The starting design was a 69-residue minibinder of three helices, modelled against a probable nicotinate-nucleotide adenylyltransferase from Oxynema. Every structure and outcome described here came from computation, and no binding was measured.

Target sequence: MQKIGIFGGTFDPVHRGHEILAEAAFSQGQLDLVLWLPDRRPPHPLKASPSAYEHRCKMVELAIADRREFALFCDPNQPSASRSYAINTFLTLCRAYPDTQWSWILGADAFAKLPQWYRVQDLVDACRWLVAPRPVIGDRPQNSPDPTTGLAERVAAEFSRLGQTLHWQILDLPGIPLSSTAIRRSRRQGNWPCEGLADAVRIYIESHNLYRH

Starting binder: MSVYEKLDALLDQMQAVVDNGGSLEAFLALDDQFEEVRDERFGFMPYDQEDKRYDLNDAVFDRMEKAQQ

Predicted complex (target, then binder):
């Protein structure tokens, strides 16, 4: 049975912050593979973002090309106008990768909402949960409890009252001063090239005139 | 304040710009903030809480685009 992490995101564009999170999940979750799943969020005529799904998939492919621990998953059968509930994505992945132990890679805020996910009772016992903590802003008192641990314990207690065991782990991450929005802003403003992009991704952005507006 | 509360407040403000006949520039500045708050979370699979907010963001953009015509 292989251990695979599910790493969803918009990746518009993918950057070093996404790689750091995926690397931490791979190592600390003791995974065999991290699947990168770009969301199918459609572009809007008034927005510079998100870029088309196909562009975001290609940028991820380029960013992870030399990494055997990472793979891109783009479901060709999913309608572009439809967004999936997590359970639907899970069932699709189970068909593509039989005999797999799945781990979801997600932020603390999304994890806090886990009891409200559609049909989450079908996911909890079958999956592990690798939680990225919120970035620490300013100094936290040295002896205070990690607020993400307290959050995870409260979420786990909700499922325990329903007879389900939640298998969670908090990822240890550095502060990551990168965002796709800041990269897109730098591009529009002519502050280019900027830090945090793989060379192949930067070249792709330039070649396709992405984020110019 | 959670990421979701911040996103909901920004959606309300974007809606108000449309309702009050505000400028496209003001509207797009709010959307930059919406995307910046979204970037405070690393990505995860779409789910009904996050996708609904992006659907609402798209819907308010549709209304703003119509108001520009």
């Amino acid at each position: 049975m292989q251990k695979i992490g599910i790493f969803g995101g918009t990746f518009d564009p993918v950057h070093r912050g996404h790689e750091i999170l995926a690397e931490a999940a791979f190592s600390q979750g003791q995974l065999d593979l991290v699947l990168w799943l770009p969301d199918r969020r459609p572009p809007h005529p008034l927005k510079a973002s998100p870029s088309a799904y196909e562009h975001r998939c290609k940028m991820v492919e380029l960013a992870i090309a030399d990494r055997r621990e990472f793979a891109l998953f783009c479901d060709p059968n999913q309608p572009s106008a439809s967004r999936s509930y997590a359970i639907n994505t899970f069932l699709t992945l189970c068909r593509a990768y039989p005999d797999t132990q799945w781990s979801w890679i997600l932020g603390a805020d999304a994890f806090a909402k886990l009891p409200q996910w559609y049909r989450v009772q079908d996911l909890v016992d079958a999956c592990r949960w690798l939680v990225a903590p919120r970035p620490v802003i300013g100094d936290r008192p040295q002896n205070s409890p990690d607020p993400t641990t307290g959050l995870a314990e409260r979420v786990a207690a909700e499922f325990s009252r329903l007879g389900q065991t939640l298998h969670w782990q908090i990822l240890d991450l550095p502060g990551i001063p990168l965002s796709s929005t800041a990269i897109r802003r730098s591009r529009r403003q002519g502050n280019w090239p900027c830090e945090g992009l793989a060379d192949a991704v930067r070249i792709y952005i330039e070649s396709h005139n992405l984020y110019r507006h | 304040m959670s990421v979701y509360e911040k996103l909901d407040a920004l959606l309300d403000q974007m809606q108000a710009v449309v309702d009050n006949g505000g400028s496209l520039e003001a509207f797009l500045a709010l959307d930059d903030q919406f995307e910046e708050v979204r970037d405070e979370r690393f990505g995860f699979m779409p789910y009904d809480q996050e996708d609904k907010r992006y659907d609402l963001n798209d819907a308010v953009f549709d209304r703003m685009e119509k108001a520009q015509q």

The binder's first helix rested on target Asp109 and Lys113. Its second presented Asp32, Glu35, Glu36 and Asp39 to the target stretch from Ser179 to Arg188, forming salt bridges and hydrogen bonds. In the following loop, binder Phe42 lay against target Gly17, Leu21 and Ile176, while the third helix ran along target Arg41, His44 to Lys47, and Arg83. Each mutant was compared with its parent, the best design up to that point.

## Mutant 1

Together, p.Phe42Val, p.Asp55Ala and p.Phe61Trp were predicted to weaken binding, and none was kept. Binder Val42 packed against target Phe7, Leu21, Leu106 and Gly107, with a backbone hydrogen bond to the last. However, Ala55 lost the salt bridge to target Arg83, and Trp61 retained only target Leu46 of phenylalanine's three partners. The binder shifted and its Asp32 left target Arg188, so no single substitution could be blamed.

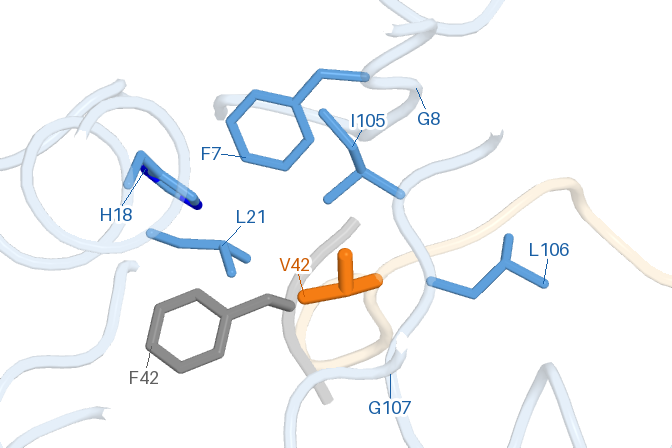
Binder p.Phe42Val near target Phe7, Leu21, Leu106 and Gly107, with the old side chain gray, the new one orange and target residues blue. These views use one predicted model apiece and draw its polar contacts as dashes; a bond that most other predictions lack is treated as absent in the text.

## Mutant 2

Computed binding went up with p.Arg41Ile, which entered the parent. This binder loop position had only grazed target Asp109, and isoleucine merely brushed Asp109 and Ala110. Nearby, though, binder Phe44 gained packing on target Thr89 and Trp104, and Phe42 on Ala132. The benefit was probably indirect, with the branched hydrophobic residue helping to seat the loop.

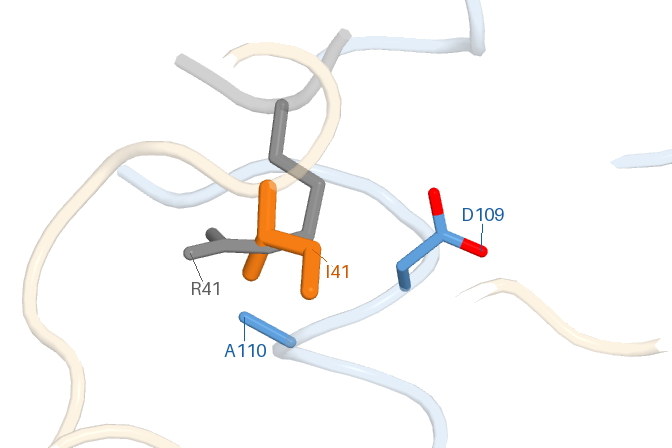
Binder p.Arg41Ile beside target Asp109 and Ala110.

## Mutant 3

The substitution p.Asp55Glu left predicted binding about the same and was not retained. Although still acidic, the longer side chain on the third helix did not maintain the salt bridge to target Arg83. Either that bridge mattered little, or a new one between binder Asp31 and target Lys47 compensated.

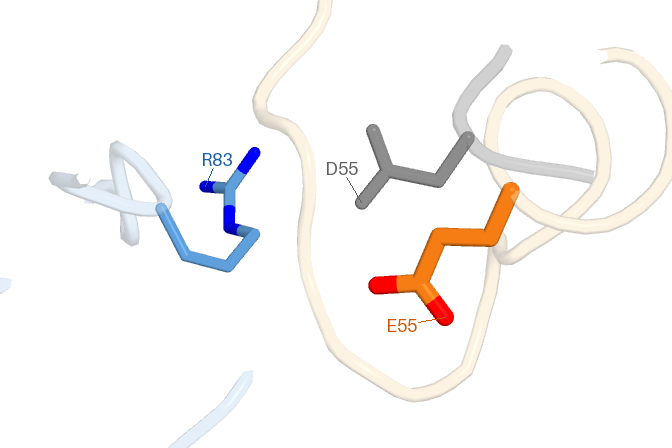
Binder p.Asp55Glu with target Arg83.

## Mutant 4

Combining p.Ile41Ser, p.Asn57Ile and p.Phe61Leu gave a far inferior design by the score, and the parent stood. In the parent, Ile41 had skimmed target Ala110, Asn57 had hydrogen-bonded to target Lys47, and Phe61 had covered target His44, Leu46 and Lys47. The mutant could not be placed reliably, leaving the contribution of each change unknown.

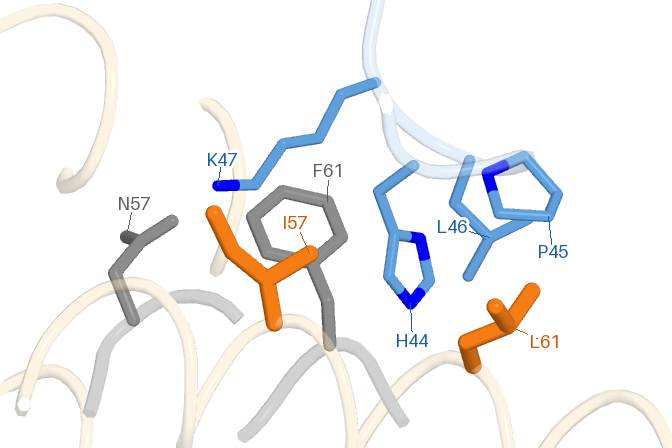
Binder p.Phe61Leu and p.Asn57Ile, laid onto the parent's pose, near target His44, Leu46 and Lys47.

## Mutant 5

With p.Asn57Leu, computed binding was essentially unchanged, so asparagine stayed. Leucine could not reproduce the hydrogen bond to target Lys47 and found no lasting partner, while binder Asp31 formed a salt bridge with that lysine. The original bond therefore appeared replaceable.

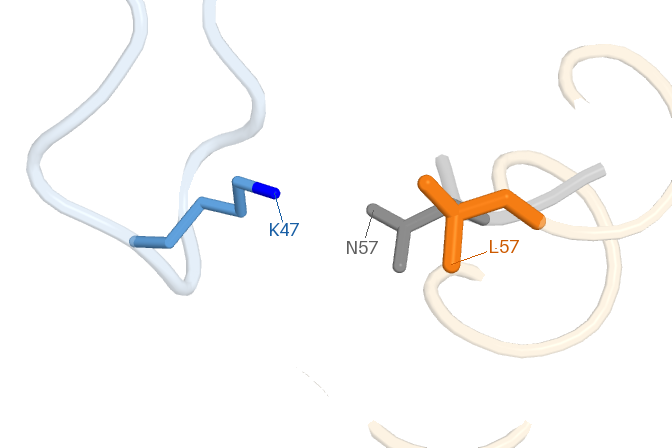
Binder p.Asn57Leu with target Lys47.

## Mutant 6

The mutant carrying p.Arg38Pro, p.Met45Tyr and p.Gln49Trp was expected to be a much weaker binder and was discarded. Binder Arg38 had lain near the like-charged target Arg41, Met45 had touched target Ala110, and Gln49 had engaged target Lys113 and the Gln116 backbone. No dependable arrangement emerged. Proline may have disrupted the second helix, or the two aromatic rings may have crowded the interface.

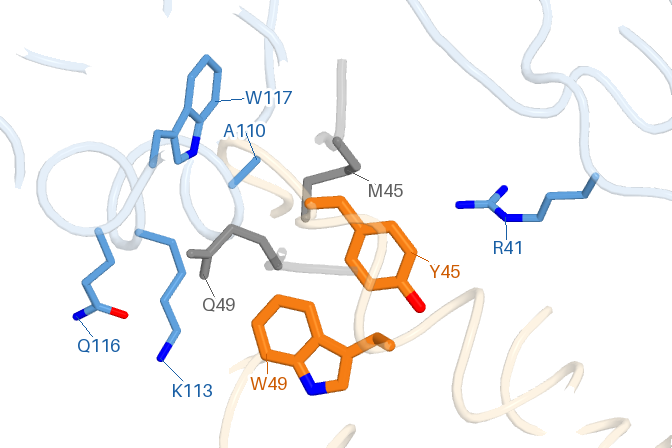
Binder p.Met45Tyr and p.Gln49Trp, laid onto the parent's pose, near target Ala110, Lys113, Gln116 and Trp117.

## Mutant 7

On its own, p.Arg38Tyr sharply lowered computed binding and was rejected. It removed a positive charge from the vicinity of target Arg41, yet the position of the binder became uncertain. A rigid aromatic ring may have fitted poorly at this point on the second helix, although no contacts were available to confirm this.

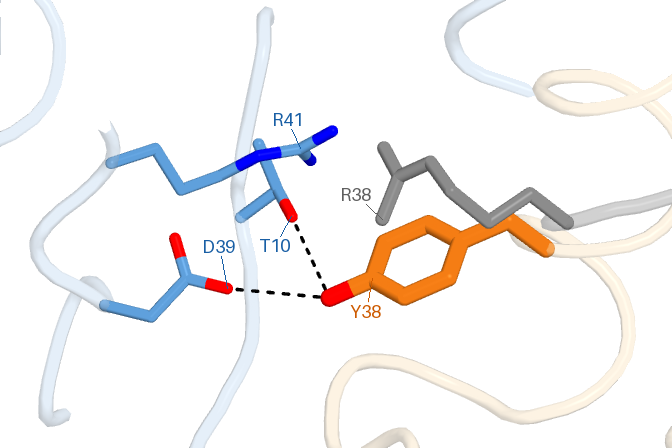
Binder p.Arg38Tyr near target Thr10, Asp39 and Arg41.

## Mutant 8

The set p.Phe44His, p.Pro46Met and p.Tyr54Asp was predicted to weaken binding greatly and went no further. Binder Phe44 had packed against target Gly8, Thr89 and Trp104, whereas the more polar histidine made only glancing contacts. Met46 gave up proline's packing on target Trp117, Asp54 gave up tyrosine's on target Arg41, and the binder moved. Removing three packing contacts at once plausibly loosened the complex.

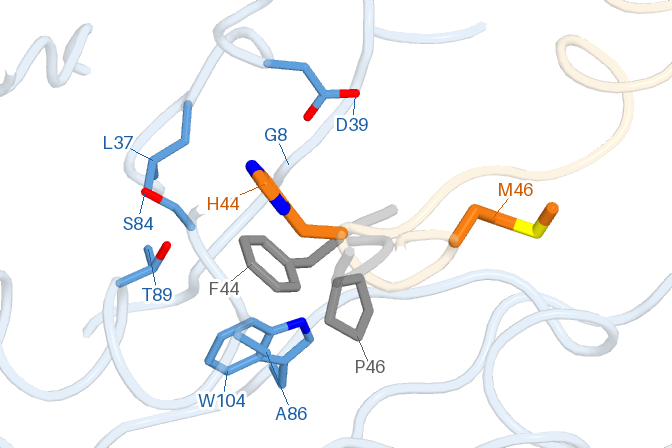
Binder p.Phe44His and p.Pro46Met with target residues including Gly8, Thr89 and Trp104.

## Mutant 9

Computed binding went down with p.Asp32Gln, p.Glu36Thr and p.Asp55Gln, and the parent was kept. Each neutralised an acid that had paired with a target arginine: binder Asp32 with Arg185 and Arg188, Glu36 with Arg185, and Asp55 with Arg83. All these bridges disappeared and the binder shifted. Since mutant 3 had tolerated losing the Arg83 bridge, the two second-helix changes were the likelier cause.

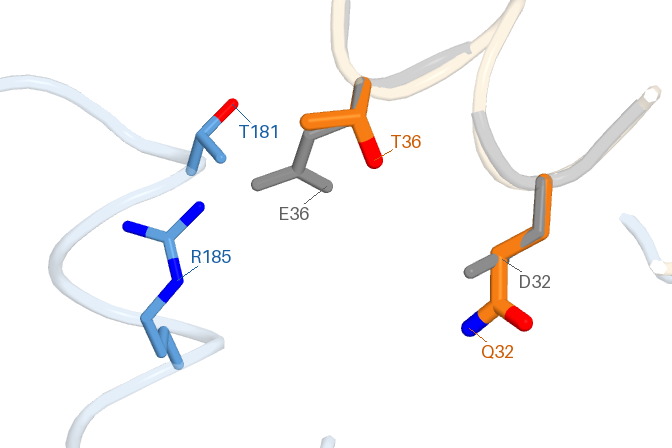
Binder p.Glu36Thr and p.Asp32Gln near target Thr181 and Arg185, with the old binder laid onto the new pose.

## Mutant 10

Introduced alone, p.Phe42Val was superior by the score and became the parent. Valine preserved the loop's backbone hydrogen bond to target Gly107 but shed the ring's packing on target Leu21, Gly107 and Ala132. The contacts did not explain the gain, although a compact side chain may have been easier to accommodate beside the target strand. Mutant 1 had included this substitution, but with other changes and on a different parent.

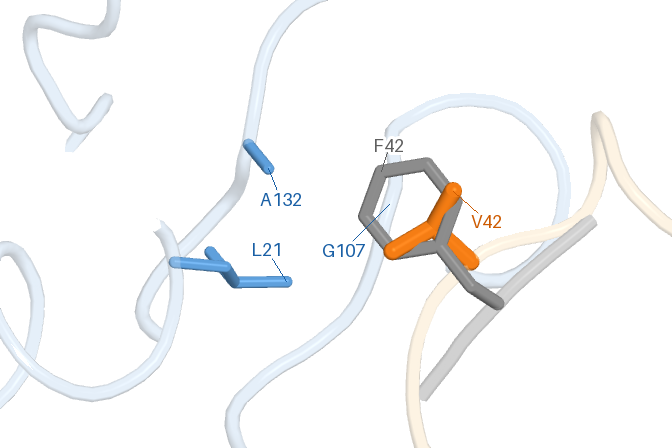
Binder p.Phe42Val with target Leu21, Gly107 and Ala132.

## Mutant 11

A far weaker binder was expected from p.Val3Leu, p.Glu36Arg and p.Asp39Glu, which were dropped. Binder Leu3 still touched target Asp109, and Glu39 retained the hydrogen bonds to target Ser180 and Thr181. Arg36, however, lost a hydrogen bond to target Ser179 and replaced the salt bridge to target Arg185 with two neighbouring positive charges. This reversal was the most plausible cause, though it was not tested alone.

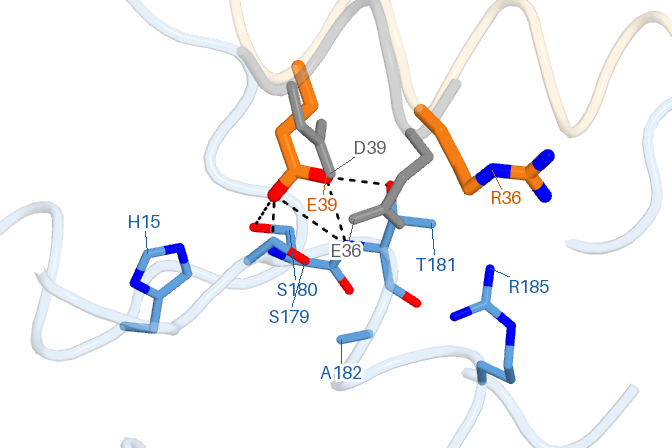
Binder p.Asp39Glu and p.Glu36Arg facing target Ser179, Ser180, Thr181 and Arg185.

## Mutant 12

The first-helix substitution p.Val3Tyr was inferior by the score, so valine remained. Tyrosine kept the packing on target Asp109, added a backbone hydrogen bond to it and reached target Arg134. Meanwhile, binder Tyr4 lost its hydrogen bond to target Asp109, and Glu40 its salt bridge to Arg134. The larger residue seemed to win contacts at its neighbours' expense.

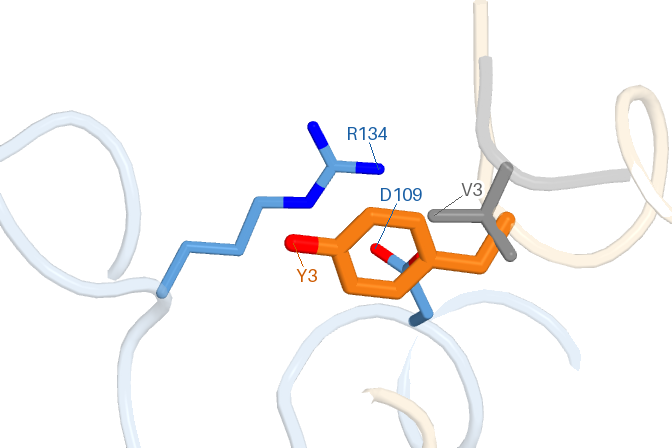
Binder p.Val3Tyr with target Asp109 and Arg134.

## Mutant 13

Jointly, p.Arg38Gln, p.Phe61Trp and p.Glu65Ala were predicted to strengthen binding, and all were carried forward. Binder Gln38 had no steady partner but removed the like charge near target Arg41, without tyrosine's bulk. On the third helix, Trp61 packed on target Leu46 and Lys47, Asp58 took over the contact with target His44, and Ala65 only grazed Leu46, on which glutamate had rested. Reduced repulsion or the broader ring could have helped, but neither was isolated.

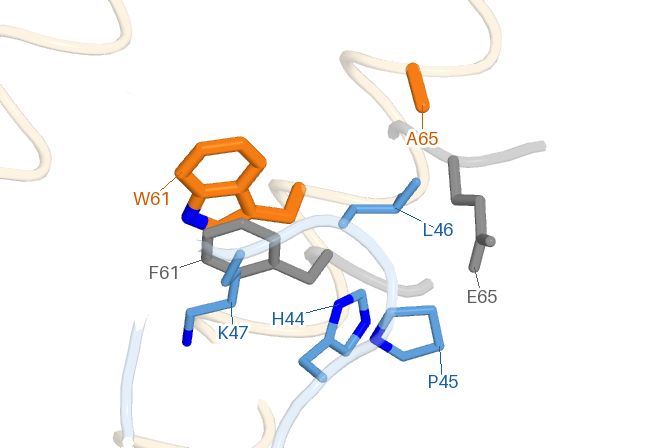
Binder p.Phe61Trp and p.Glu65Ala along target His44, Pro45, Leu46 and Lys47.

## Mutant 14

Predicted binding held level with p.Asp55Ala, and the parent did not change. Alanine abolished the salt bridge to target Arg83 and made no steady contact instead. As with glutamate earlier, the bridge from this binder position appeared dispensable.

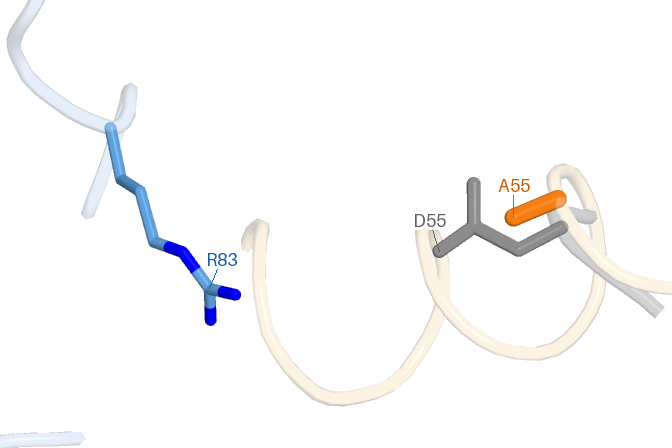
Binder p.Asp55Ala with target Arg83.

## Mutant 15

Computed binding fell steeply with p.Glu40Asn, p.Ile41Thr and p.Phe44Thr, and none was adopted. Binder Glu40 had been at the fringe of target Asp109, Ile41 had packed on target Ala110, and Phe44 had lain against target Gly8 and Trp104, with a backbone hydrogen bond to Gly8. The mutant yielded no trustworthy placement. Read with mutant 8, this suggested that Phe44 anchored the loop, although it was never replaced alone.

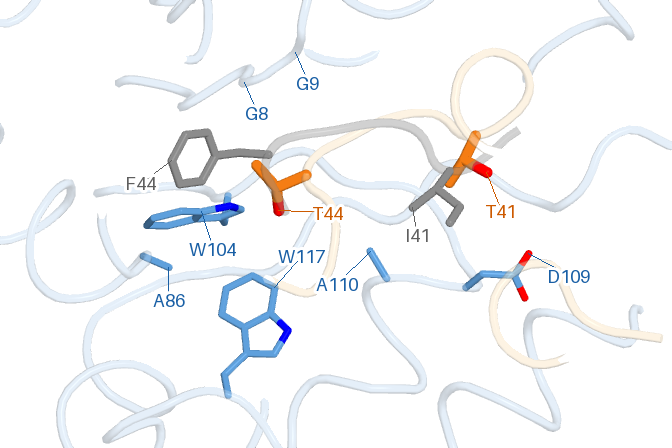
Binder p.Phe44Thr and p.Ile41Thr near target Gly8, Trp104, Asp109 and Ala110.

## Mutant 16

The combination of p.Glu40Gln, p.Met45Glu and p.Asp55Ala was expected to give a stronger binder and was accepted. Binder Gln40 hydrogen-bonded to target Arg134, where glutamate had only skirted the like-charged target Asp109. Glu45 brushed target Trp117, whereas methionine had lacked a steady partner, and Ala55 again lost the bridge to target Arg83. In the loop, Val42 gained packing on target Leu106 and Gly107, and Phe44 on target Ile6. Because p.Asp55Ala alone had been neutral, the gain probably involved one or both of the other substitutions.

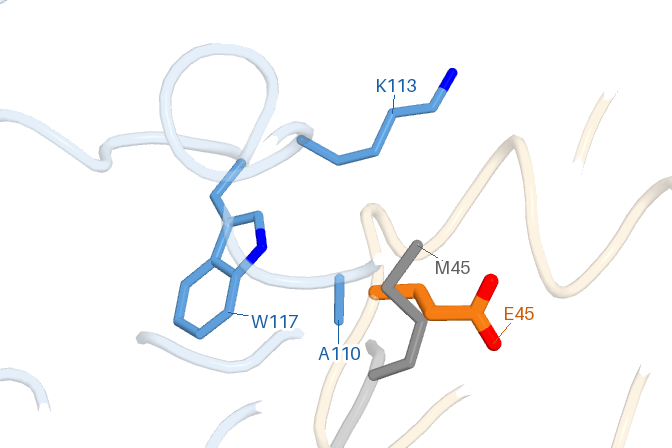
Binder p.Met45Glu near target Ala110, Lys113 and Trp117.

## The resulting interface

Mutant 16 was the best design overall, with a confidently modelled interface and far stronger predicted binding than the start. It carried p.Arg38Gln, p.Glu40Gln, p.Arg41Ile, p.Phe42Val, p.Met45Glu, p.Asp55Ala, p.Phe61Trp and p.Glu65Ala. All three substitutions of mutant 1 were among them, showing how much a predicted effect could depend on the surrounding sequence.

Final binder: MSVYEKLDALLDQMQAVVDNGGSLEAFLALDDQFEEVQDQIVGFEPYDQEDKRYALNDAVWDRMAKAQQ

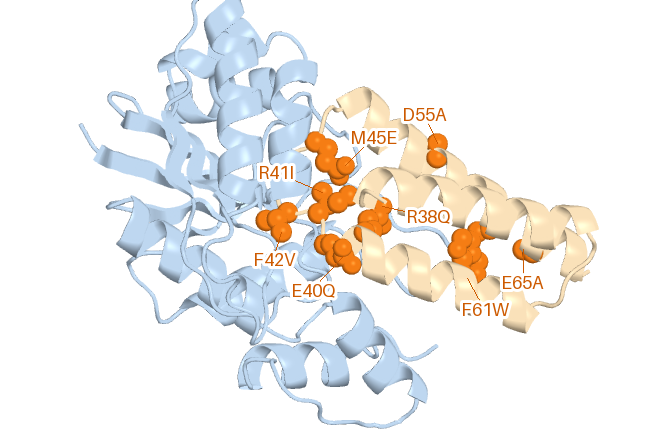
The whole final complex, with the target pale blue, the binder pale orange and side chains that differ from the start as orange spheres.

The predictions favored a binder with a hydrophobic loop: isoleucine at 41, a compact valine at 42 bonded through its backbone to target Gly107, Phe44 against target Ile6, Gly8, Thr89 and Trp104, and Pro46 on target Trp117. They also favored acids at binder positions 32, 35 and 36, facing target Arg184, Arg185 and Arg188, with Asp39 hydrogen-bonded to target Ser180 and Thr181. On less direct evidence, neutral glutamines suited binder positions 38 and 40, and an aromatic residue at 61 suited target Leu46 and Lys47. Binder positions 55 and 57 tolerated losing their polar contacts.

The predictions argued against tyrosine at binder positions 3 and 38. Judging from combined substitutions only, they also disfavored proline at 38, polar replacements for Phe44, serine or threonine at 41, and neutralising or reversing the acids that faced target Arg185 and Arg188.